The starting design is an antibody Fv that sits across a largely basic face of its target, a chemokine interleukin-8-like domain-containing protein from Salmoninae. Every structure and binding outcome described here is computed, and none is measured.

Target sequence: MKCVIKCYSFCLLFLTAFLMHRRQRCLCLKTRDRVNSSNIVQSTVHQRSAMCDHVEIVVKLKIPSKHICLNPDSKMGRRIQTKWNLKN

Starting design: VH: EVQLVESGGGVVQPGGSLRLSCAASGFTISDARMHWVRQAPGKGLEWVSVIGYDPEYKYYADSVKGRFSISRDDSKNSLYLQMNSLRTEDTALYYCAKLYSGDYDDDDDDRYYLDVWGQGTTVTVSS VL: QSVLTQPPSASGTPGQRVTISCSGSSSIDDDDYINWYQQLPGTAPKLLIYSNNKRPSGVPDRFSGSKSGTSASLAISGLQSEDEADYYCAARGGYGGIVFGGGTKLTVL

Modelled complex:
């Protein structure tokens, strides 16, 4: 009984800390509305999840080679989401 | 002619509530992202809130989060700011502003600026 | 939280060139675009420069903008008395917000 009660309380505290930590696991710190579309070599759409309650659109640029986040409500973001949803 | 006209400002006590309105004309309000920006007396500009093309996308400055609510009524072509639990530091001139929503001139342009502003409505929170 | 830092004031005499700086420790990098707004006394702000260095229609070419690294600058050549105003730099904030600089009060002597 004592061990079960202690384990439950500890698990509840751990669960609440884990859930709060998961809310802070979004990939994007800031977003843009657009980039040069010919510079995009890859697009990925991350749907809302337990890890991040925002839709996240990550594009990989050719030059310079890096990742940029797009605003899902932007015109470019909406077009990328539509294309992504048709593929998947 | 594109215009924004704010209304609903006034004097309220701390802890009170106020609802600001912004009537848009010359464009369809749902075709633009709309912002509230405030300016305390003698101070600089402070961004308050934005509503996206899809009104499900709403964002707030940390200083107002949980107290202010942005909304849009497309049938009235109007933007609103519901302000609750008002504090003295919320005293400011409140501007309604439209984000640029036109076409871009080149492929690497990210036009993120407020192209139309209203004249503002004054909110005073004092005991 | 992003901060854009501007000098609180600047001054010049008619005909001279004045520059106003805008810097951000974490708000400005190579991917950021800086806009500038002019606020004449008793009026709403008006867009002056967008996308670092572009002028909207109706803005005189004596106004120019530039950006290098984490710093941006507004330059006003041929200073005129009507240029007496507050000037704000601005950048995109997270998730659709806007970060404004603290503003620079320009006085024409």
């Amino acid at each position: 009984m004592k061990c079960v009660i202690k384990c439950y309380s500890f698990c509840l505290l751990f669960l609440t800390a884990f859930l709060m930590h998961r809310r802070q696991r979004c990939l994007c710190l800031k977003t843009r509305d657009r980039v040069n579309s010919s510079n995009i070599v890859q697009s990925t759409v991350h749907q809302r999840s337990a890890m991040c309650d925002h839709v996240e659109i990550v594009v990989k640029l050719k030059i310079p080679s890096k990742h940029i986040c797009l605003n899902p409500d932007s015109k470019m973001g909406r077009r990328i989401q539509t294309k992504w949803n048709l593929k998947n | 002619e594109v215009q924004l006209v704010e209304s609903g400002g006034g004097v309220v006590q701390p802890g009170g509530s106020l609802r600001l309105s912004c009537a848009a004309s010359g464009f369809t309000i749902s075709d633009a992202r709309m912002h509230w920006v405030r300016q305390a007396p003698g101070k600089g500009l402070e961004w308050v809130s934005v509503i996206g093309y899809d009104p499900e996308y709403k964002y707030y400055a940390d200083s107002v989060k949980g107290r202010f609510s942005i909304s849009r009524d497309d049938s009235k072509n109007s933007l609103y700011l519901q302000m609750n639990s008002l504090r003295t530091e919320d005293t400011a001139l409140y501007y309604c502003a439209k984000l640029y929503s036109g076409d871009y001139d080149d492929d690497d342009d990210d036009r993120y600026y407020l192209d139309v502003w209203g004249q503002g409505t004054t909110v005073t929170v004092s005991s | 939280q992003s901060v854009l830092t501007q000098p609180p004031s600047a001054s010049g005499t008619p005909g001279q060139r004045v520059t106003i700086s805008c810097s951000g420790s974490s708000s400005i990098d190579d991917d950021d675009y800086i806009n500038w707004y002019q606020q004449l006394p008793g009026t709403a702000p008006k867009l002056l420069i967008y996308s670092n260095n572009k002028r909207p229609s109706g803005v005189p070419d004596r106004f120019s903008g530039s950006k290098s690294g984490t710093s941006a600058s507004l330059a006003i050549s041929g200073l005129q008395s009507e240029d007496e105003a507050d000037y704000y730099c601005a950048a995109r904030g997270g998730y659709g917000g806007i970060v404004f600089g603290g503003g620079t009060k320009l006085t024409v002597l």

Numbering is sequential along each chain. Binder residues are marked heavy or light, and unmarked residues belong to the target. The acidic third heavy loop lies along R32 to N36, while heavy R33 and light R92 both form salt bridges with D33. The second heavy loop covers P72 and D73, and light-chain aspartates pair with K30 and K66. Each step is compared with the reference, the best design so far.

The first step combines heavy S101D, where serine has no stable contact, with light G94E, where glycine grazes L29 and K30. The pair ranks better and is carried forward. Heavy D101 gains a backbone hydrogen bond with K75 and light E94 rests against L29, although light D29 loses its salt bridge to K30. Added acid plausibly suits this basic surface, but neither edit is isolated.

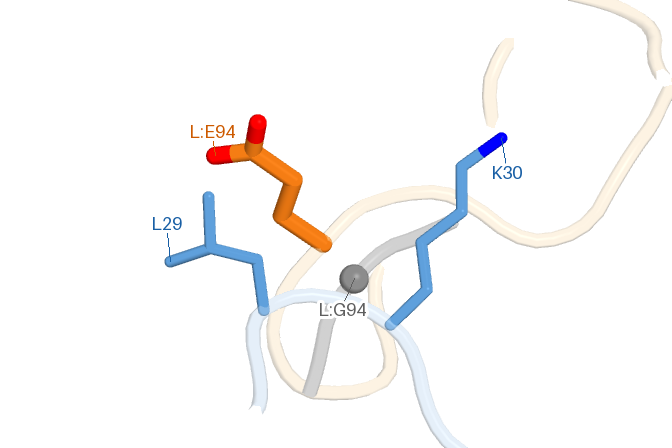
Light G94E beside L29 and K30, with the old side chain gray, the new one orange and target residues blue. The close-ups each come from a single predicted structure, whose polar contacts are dashed; only those that persist from model to model count as bonds in the text.

Next come heavy Y53R, heavy D107Y and light R92W, replacing residues that contact D73, N36 and T31 to D33, respectively. The variant ranks far worse. It cannot be placed reliably on the target, and removing the light R92 salt bridge to D33 is one possible cause.

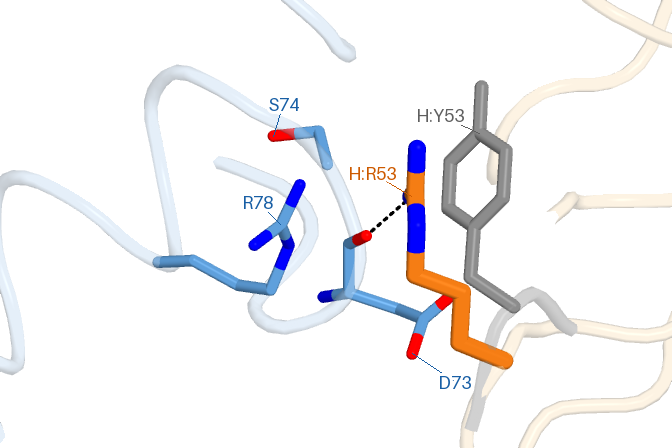
Heavy Y53R with target D73, S74 and R78.

Heavy R33E and light D31W alter the salt-bridge partners of D33 and K66. Together they underperform badly in silico. No dependable pose emerges, probably because both charge pairs are removed and an acid would face D33.

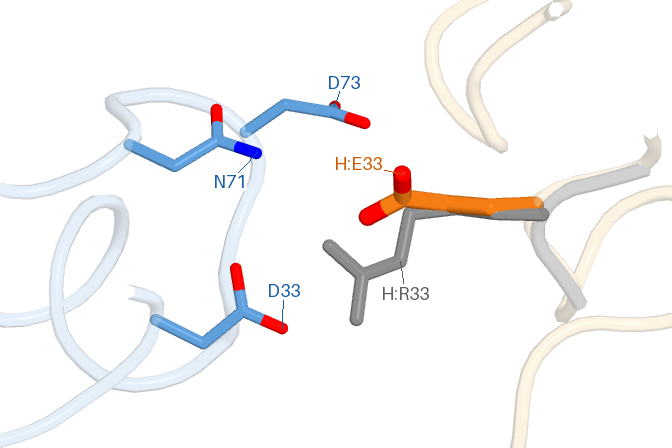
Heavy R33E laid onto the earlier pose, near D33, N71 and D73.

Heavy D110R changes an aspartate lying against R32 and D33, and light Y95Q a ring resting on L29 and H54. The ranking hardly moves, so the reference stays. The arginine still lies against R32, exchanging one like-charge neighbour for another. The glutamine keeps the backbone bond to L29, suggesting that the ring is dispensable.

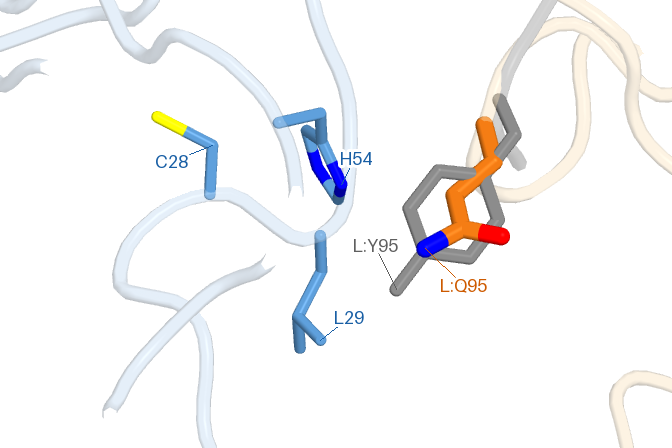
Light Y95Q with target C28, L29 and H54.

The fifth step tests heavy D107Y alone, where the aspartate touches N36. It ranks level with the reference and is not kept. The ring reaches both R34 and N36 without evident benefit, which points to the other edits as the problem in the second step.

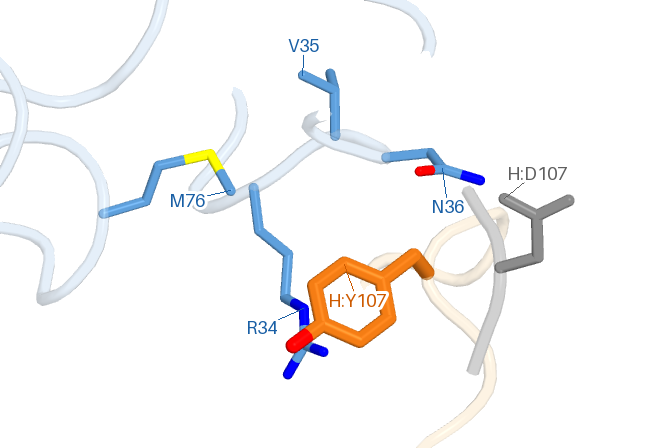
Heavy D107Y among R34, V35, N36 and M76.

Heavy Y57G removes the ring covering P72 and D73, while heavy D107E lengthens the acid beside N36. Performance in silico is about unchanged, and neither is retained. The glutamate adds a backbone bond with N36, perhaps offsetting the loss of the ring contacts and of a salt bridge between heavy E56 and R48.

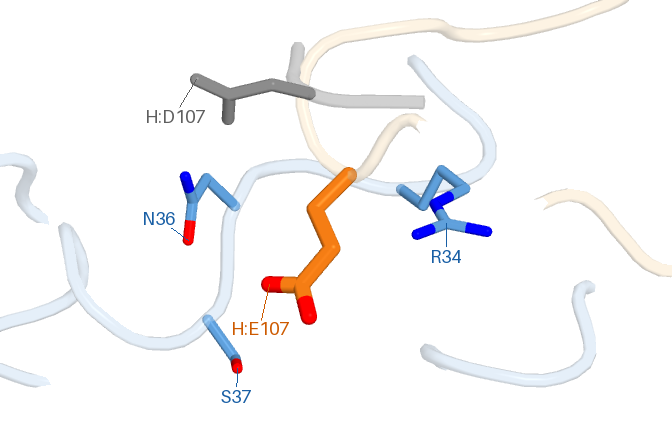
Heavy D107E beside R34, N36 and S37.

Heavy Y57D replaces the same ring over P72 and D73 with aspartate. This single edit ranks far worse and leaves the pose uncertain. Since glycine is tolerated in the preceding pair, repulsion from D73 is a likelier explanation than the missing ring.

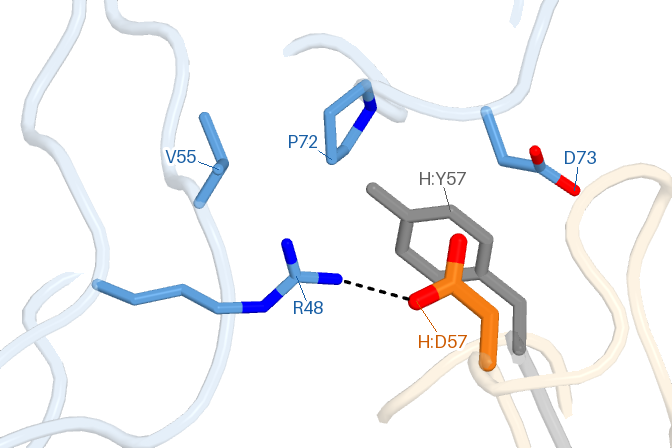
Heavy Y57D with target R48, V55, P72 and D73.

In the eighth step, heavy R111P replaces an arginine that only brushes D33. It outperforms the reference in silico and is adopted. The proline makes no lasting contact at this point, but heavy D107 and heavy D109 gain backbone hydrogen bonds with R34, and heavy D110 forms a salt bridge with R32. Proline may restrain the loop in a useful shape, and removing a positive charge may also help.

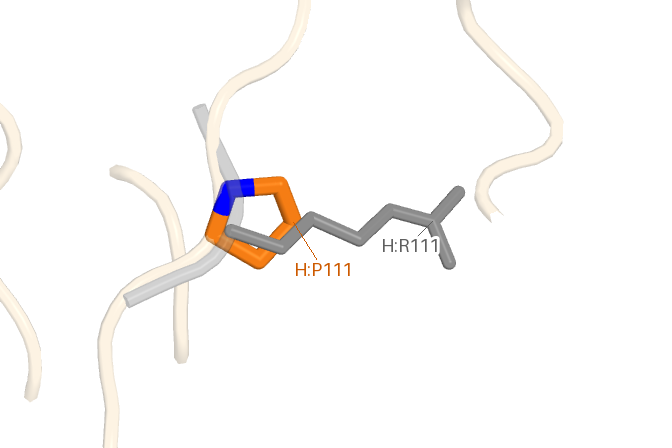
Heavy R111P, with no target residue close enough to draw.

Heavy K58I edits a position with no persistent target contact. The variant ranks about the same and is set aside. Isoleucine is equally uninvolved, consistent with a position outside the interface.

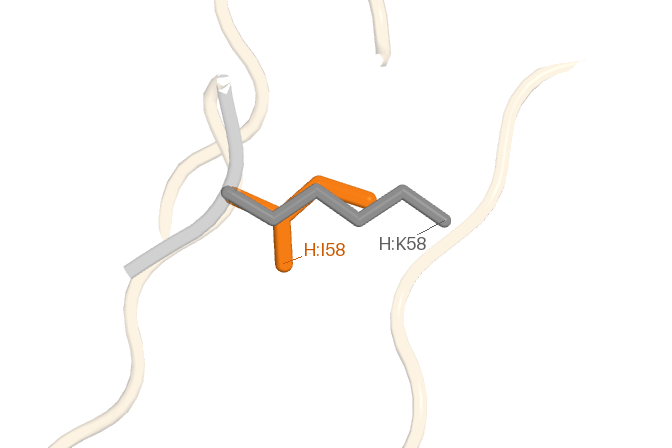
Heavy K58I, with no target residue within drawing range.

The tenth step joins heavy G52K, heavy Y104Q and light D31Q. The original residues graze D73, lean on R34 and pair with K66, respectively. In silico, the combination underperforms severely. Without a trustworthy pose, crowding at the former glycine and loss of the K66 salt bridge remain conjectures.

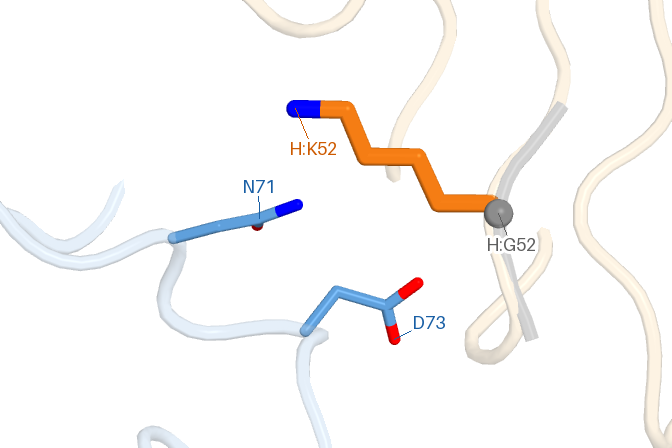
Heavy G52K laid onto the earlier pose, near N71 and D73.

Heavy G52H and heavy D54E enlarge two residues at D73, and heavy D106E extends one that has a backbone hydrogen bond with R34. The result ranks far worse. Heavy H52 nevertheless bonds to N71 and heavy E54 pairs with R78. These gains may be outweighed by heavy E54 pressing its charge against D73, and by heavy positions 106 and 107 losing their backbone bonds with R34.

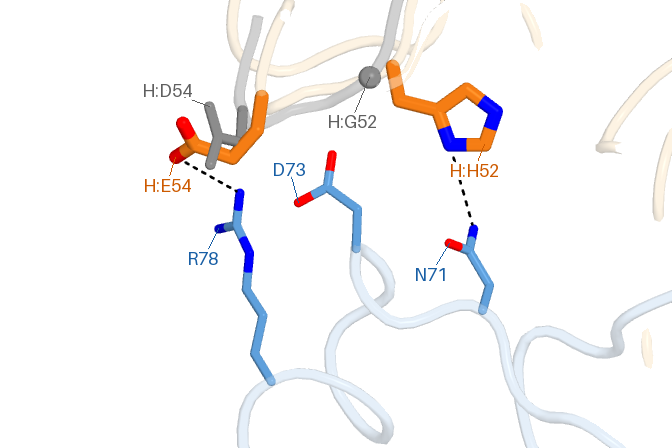
Heavy D54E and heavy G52H with N71, D73 and R78.

Heavy Y53R, at the ring lying on D73 and R78, is now paired with heavy D110I, at the aspartate that pairs with R32 and bonds to the backbone of D33 and R34. This design underperforms heavily in silico. Its placement is unresolved, though isoleucine could not supply those polar side-chain contacts.

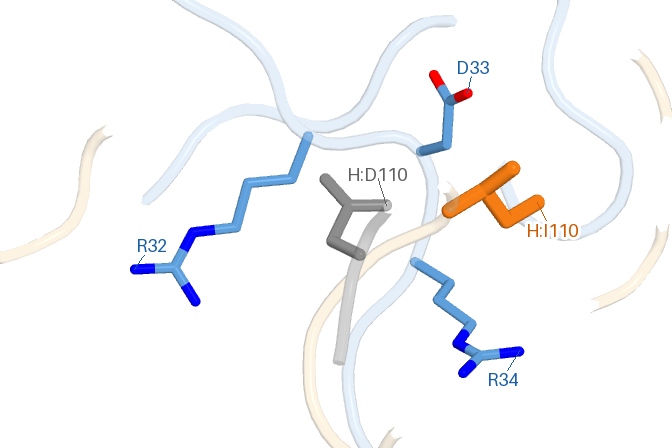
Heavy D110I beside R32, D33 and R34.

Heavy Y53R then accompanies heavy Y112M, replacing the ring on D73 and R78 and another on D33. The pair ranks worse. The arginine forms a salt bridge with D73 but approaches the positive R78, while methionine scarcely reaches D33 and light R92 loses its salt bridge there. Either edit could be responsible.

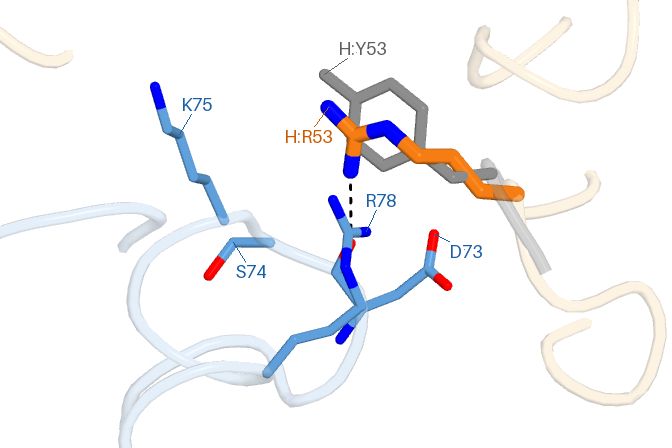
Heavy Y53R among D73, S74, K75 and R78.

The fourteenth step brings heavy Y104D, heavy D107G and light Y33E. Beforehand, the heavy tyrosine rests on R34, the aspartate engages R34 and N36, and the light tyrosine skims R32. The variant ranks better and becomes the reference. Heavy D104 makes a backbone hydrogen bond with R34, heavy G107 bonds backbone to backbone with V35 and N36, and light E33 remains marginal. Nearby, heavy G102 reaches K75 and heavy D105 pairs with R79, although heavy D110 loses its salt bridge. A more flexible, less bulky loop may settle against the target helix, but no single edit can take the credit.

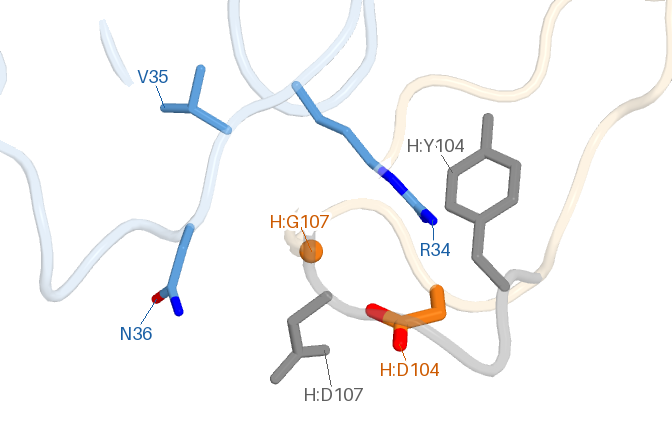
Heavy D107G and heavy Y104D along R34, V35 and N36.

Heavy R33L replaces a salt-bridge partner of D33, and heavy D108N an acid bonded to R32 and N36. A far worse ranking follows. Leucine only grazes D33 and D73, while asparagine keeps the R32 bond but loses N36. As with heavy R33E, the broken D33 salt bridge is a likely contributor.

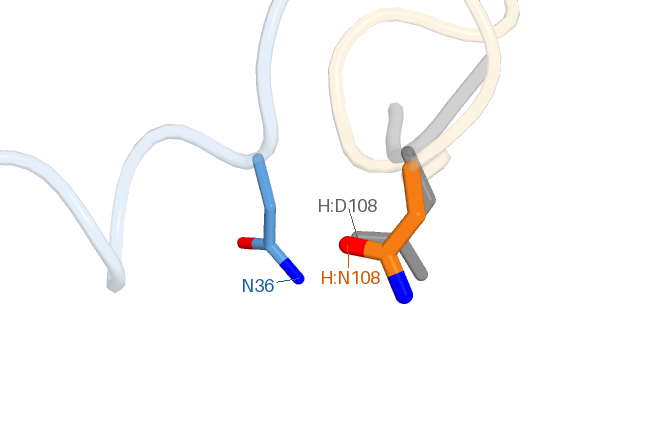
Heavy D108N beside target N36.

Heavy D110W and light R92N change two residues that both contact R32 and D33. They underperform in silico by a wide margin. The pose shifts, with tryptophan lying on R34 and V35 and asparagine out of contact. Added bulk and a missing salt bridge may together dislodge the binder from its earlier position.

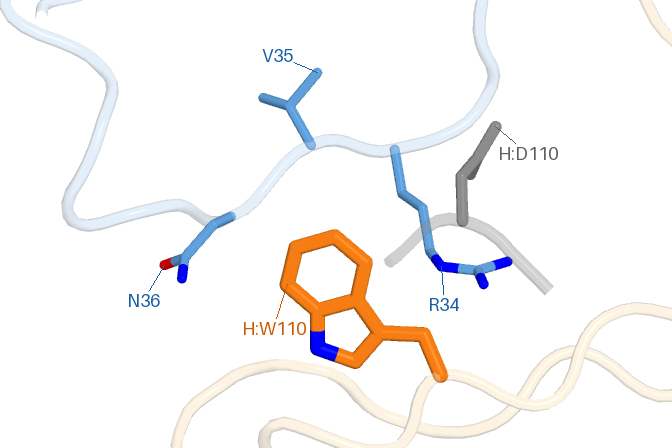
Heavy D110W near R34, V35 and N36, with the old binder laid onto the new pose.

Heavy D106S, heavy D110G and light D32T remove three acids, the first touching S37 and M76, the second R32 and D33, and the third K30. This variant ranks far worse. Serine makes a backbone bond with R34 instead, while glycine and threonine retain only glancing contacts. The loss of negative charge and side-chain bonds probably explains the drop.

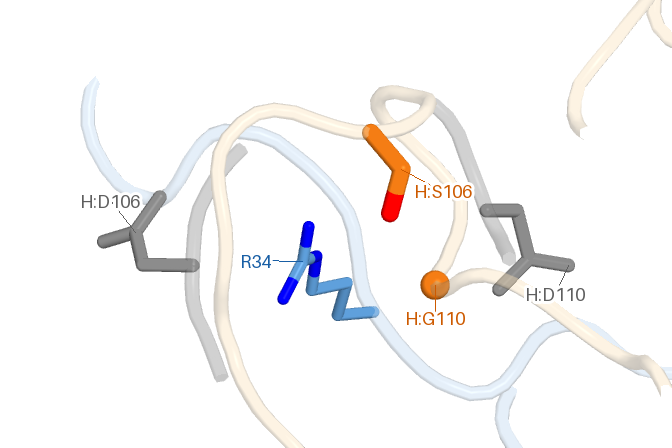
Heavy D106S and heavy D110G near R34, with the old binder laid onto the new pose.

The best design overall comes from the fourteenth step and carries heavy S101D, Y104D, D107G and R111P with light Y33E and G94E. It ranks far better than the start, and its interface is predicted with moderate confidence.

Final design: VH: EVQLVESGGGVVQPGGSLRLSCAASGFTISDARMHWVRQAPGKGLEWVSVIGYDPEYKYYADSVKGRFSISRDDSKNSLYLQMNSLRTEDTALYYCAKLYDGDDDDGDDDPYYLDVWGQGTTVTVSS VL: QSVLTQPPSASGTPGQRVTISCSGSSSIDDDDEINWYQQLPGTAPKLLIYSNNKRPSGVPDRFSGSKSGTSASLAISGLQSEDEADYYCAARGEYGGIVFGGGTKLTVL

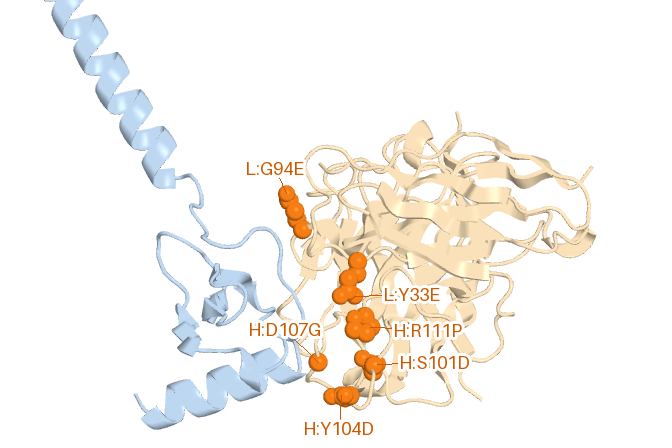
The final complex, with the target pale blue, the binder pale orange and side chains that differ from the start as orange spheres.

The predictions favor an acidic third heavy loop that follows R32 to S37 through backbone bonds and reaches K75 and R79, with proline at heavy 111 and, as part of a combined change, glycine at heavy 107. They also favor keeping arginines at heavy 33 and light 92 for D33, acids at light 31 and 32 for K66 and K30, tyrosines at heavy 53 and 112, and a polar side chain at heavy 110, although these preferences rest on grouped edits. They disfavor bulk at heavy 52 and bringing more negative charge close to D73, most clearly at heavy 57. Acid appears to suit this basic target only where it respects the two exposed aspartates, D33 and D73.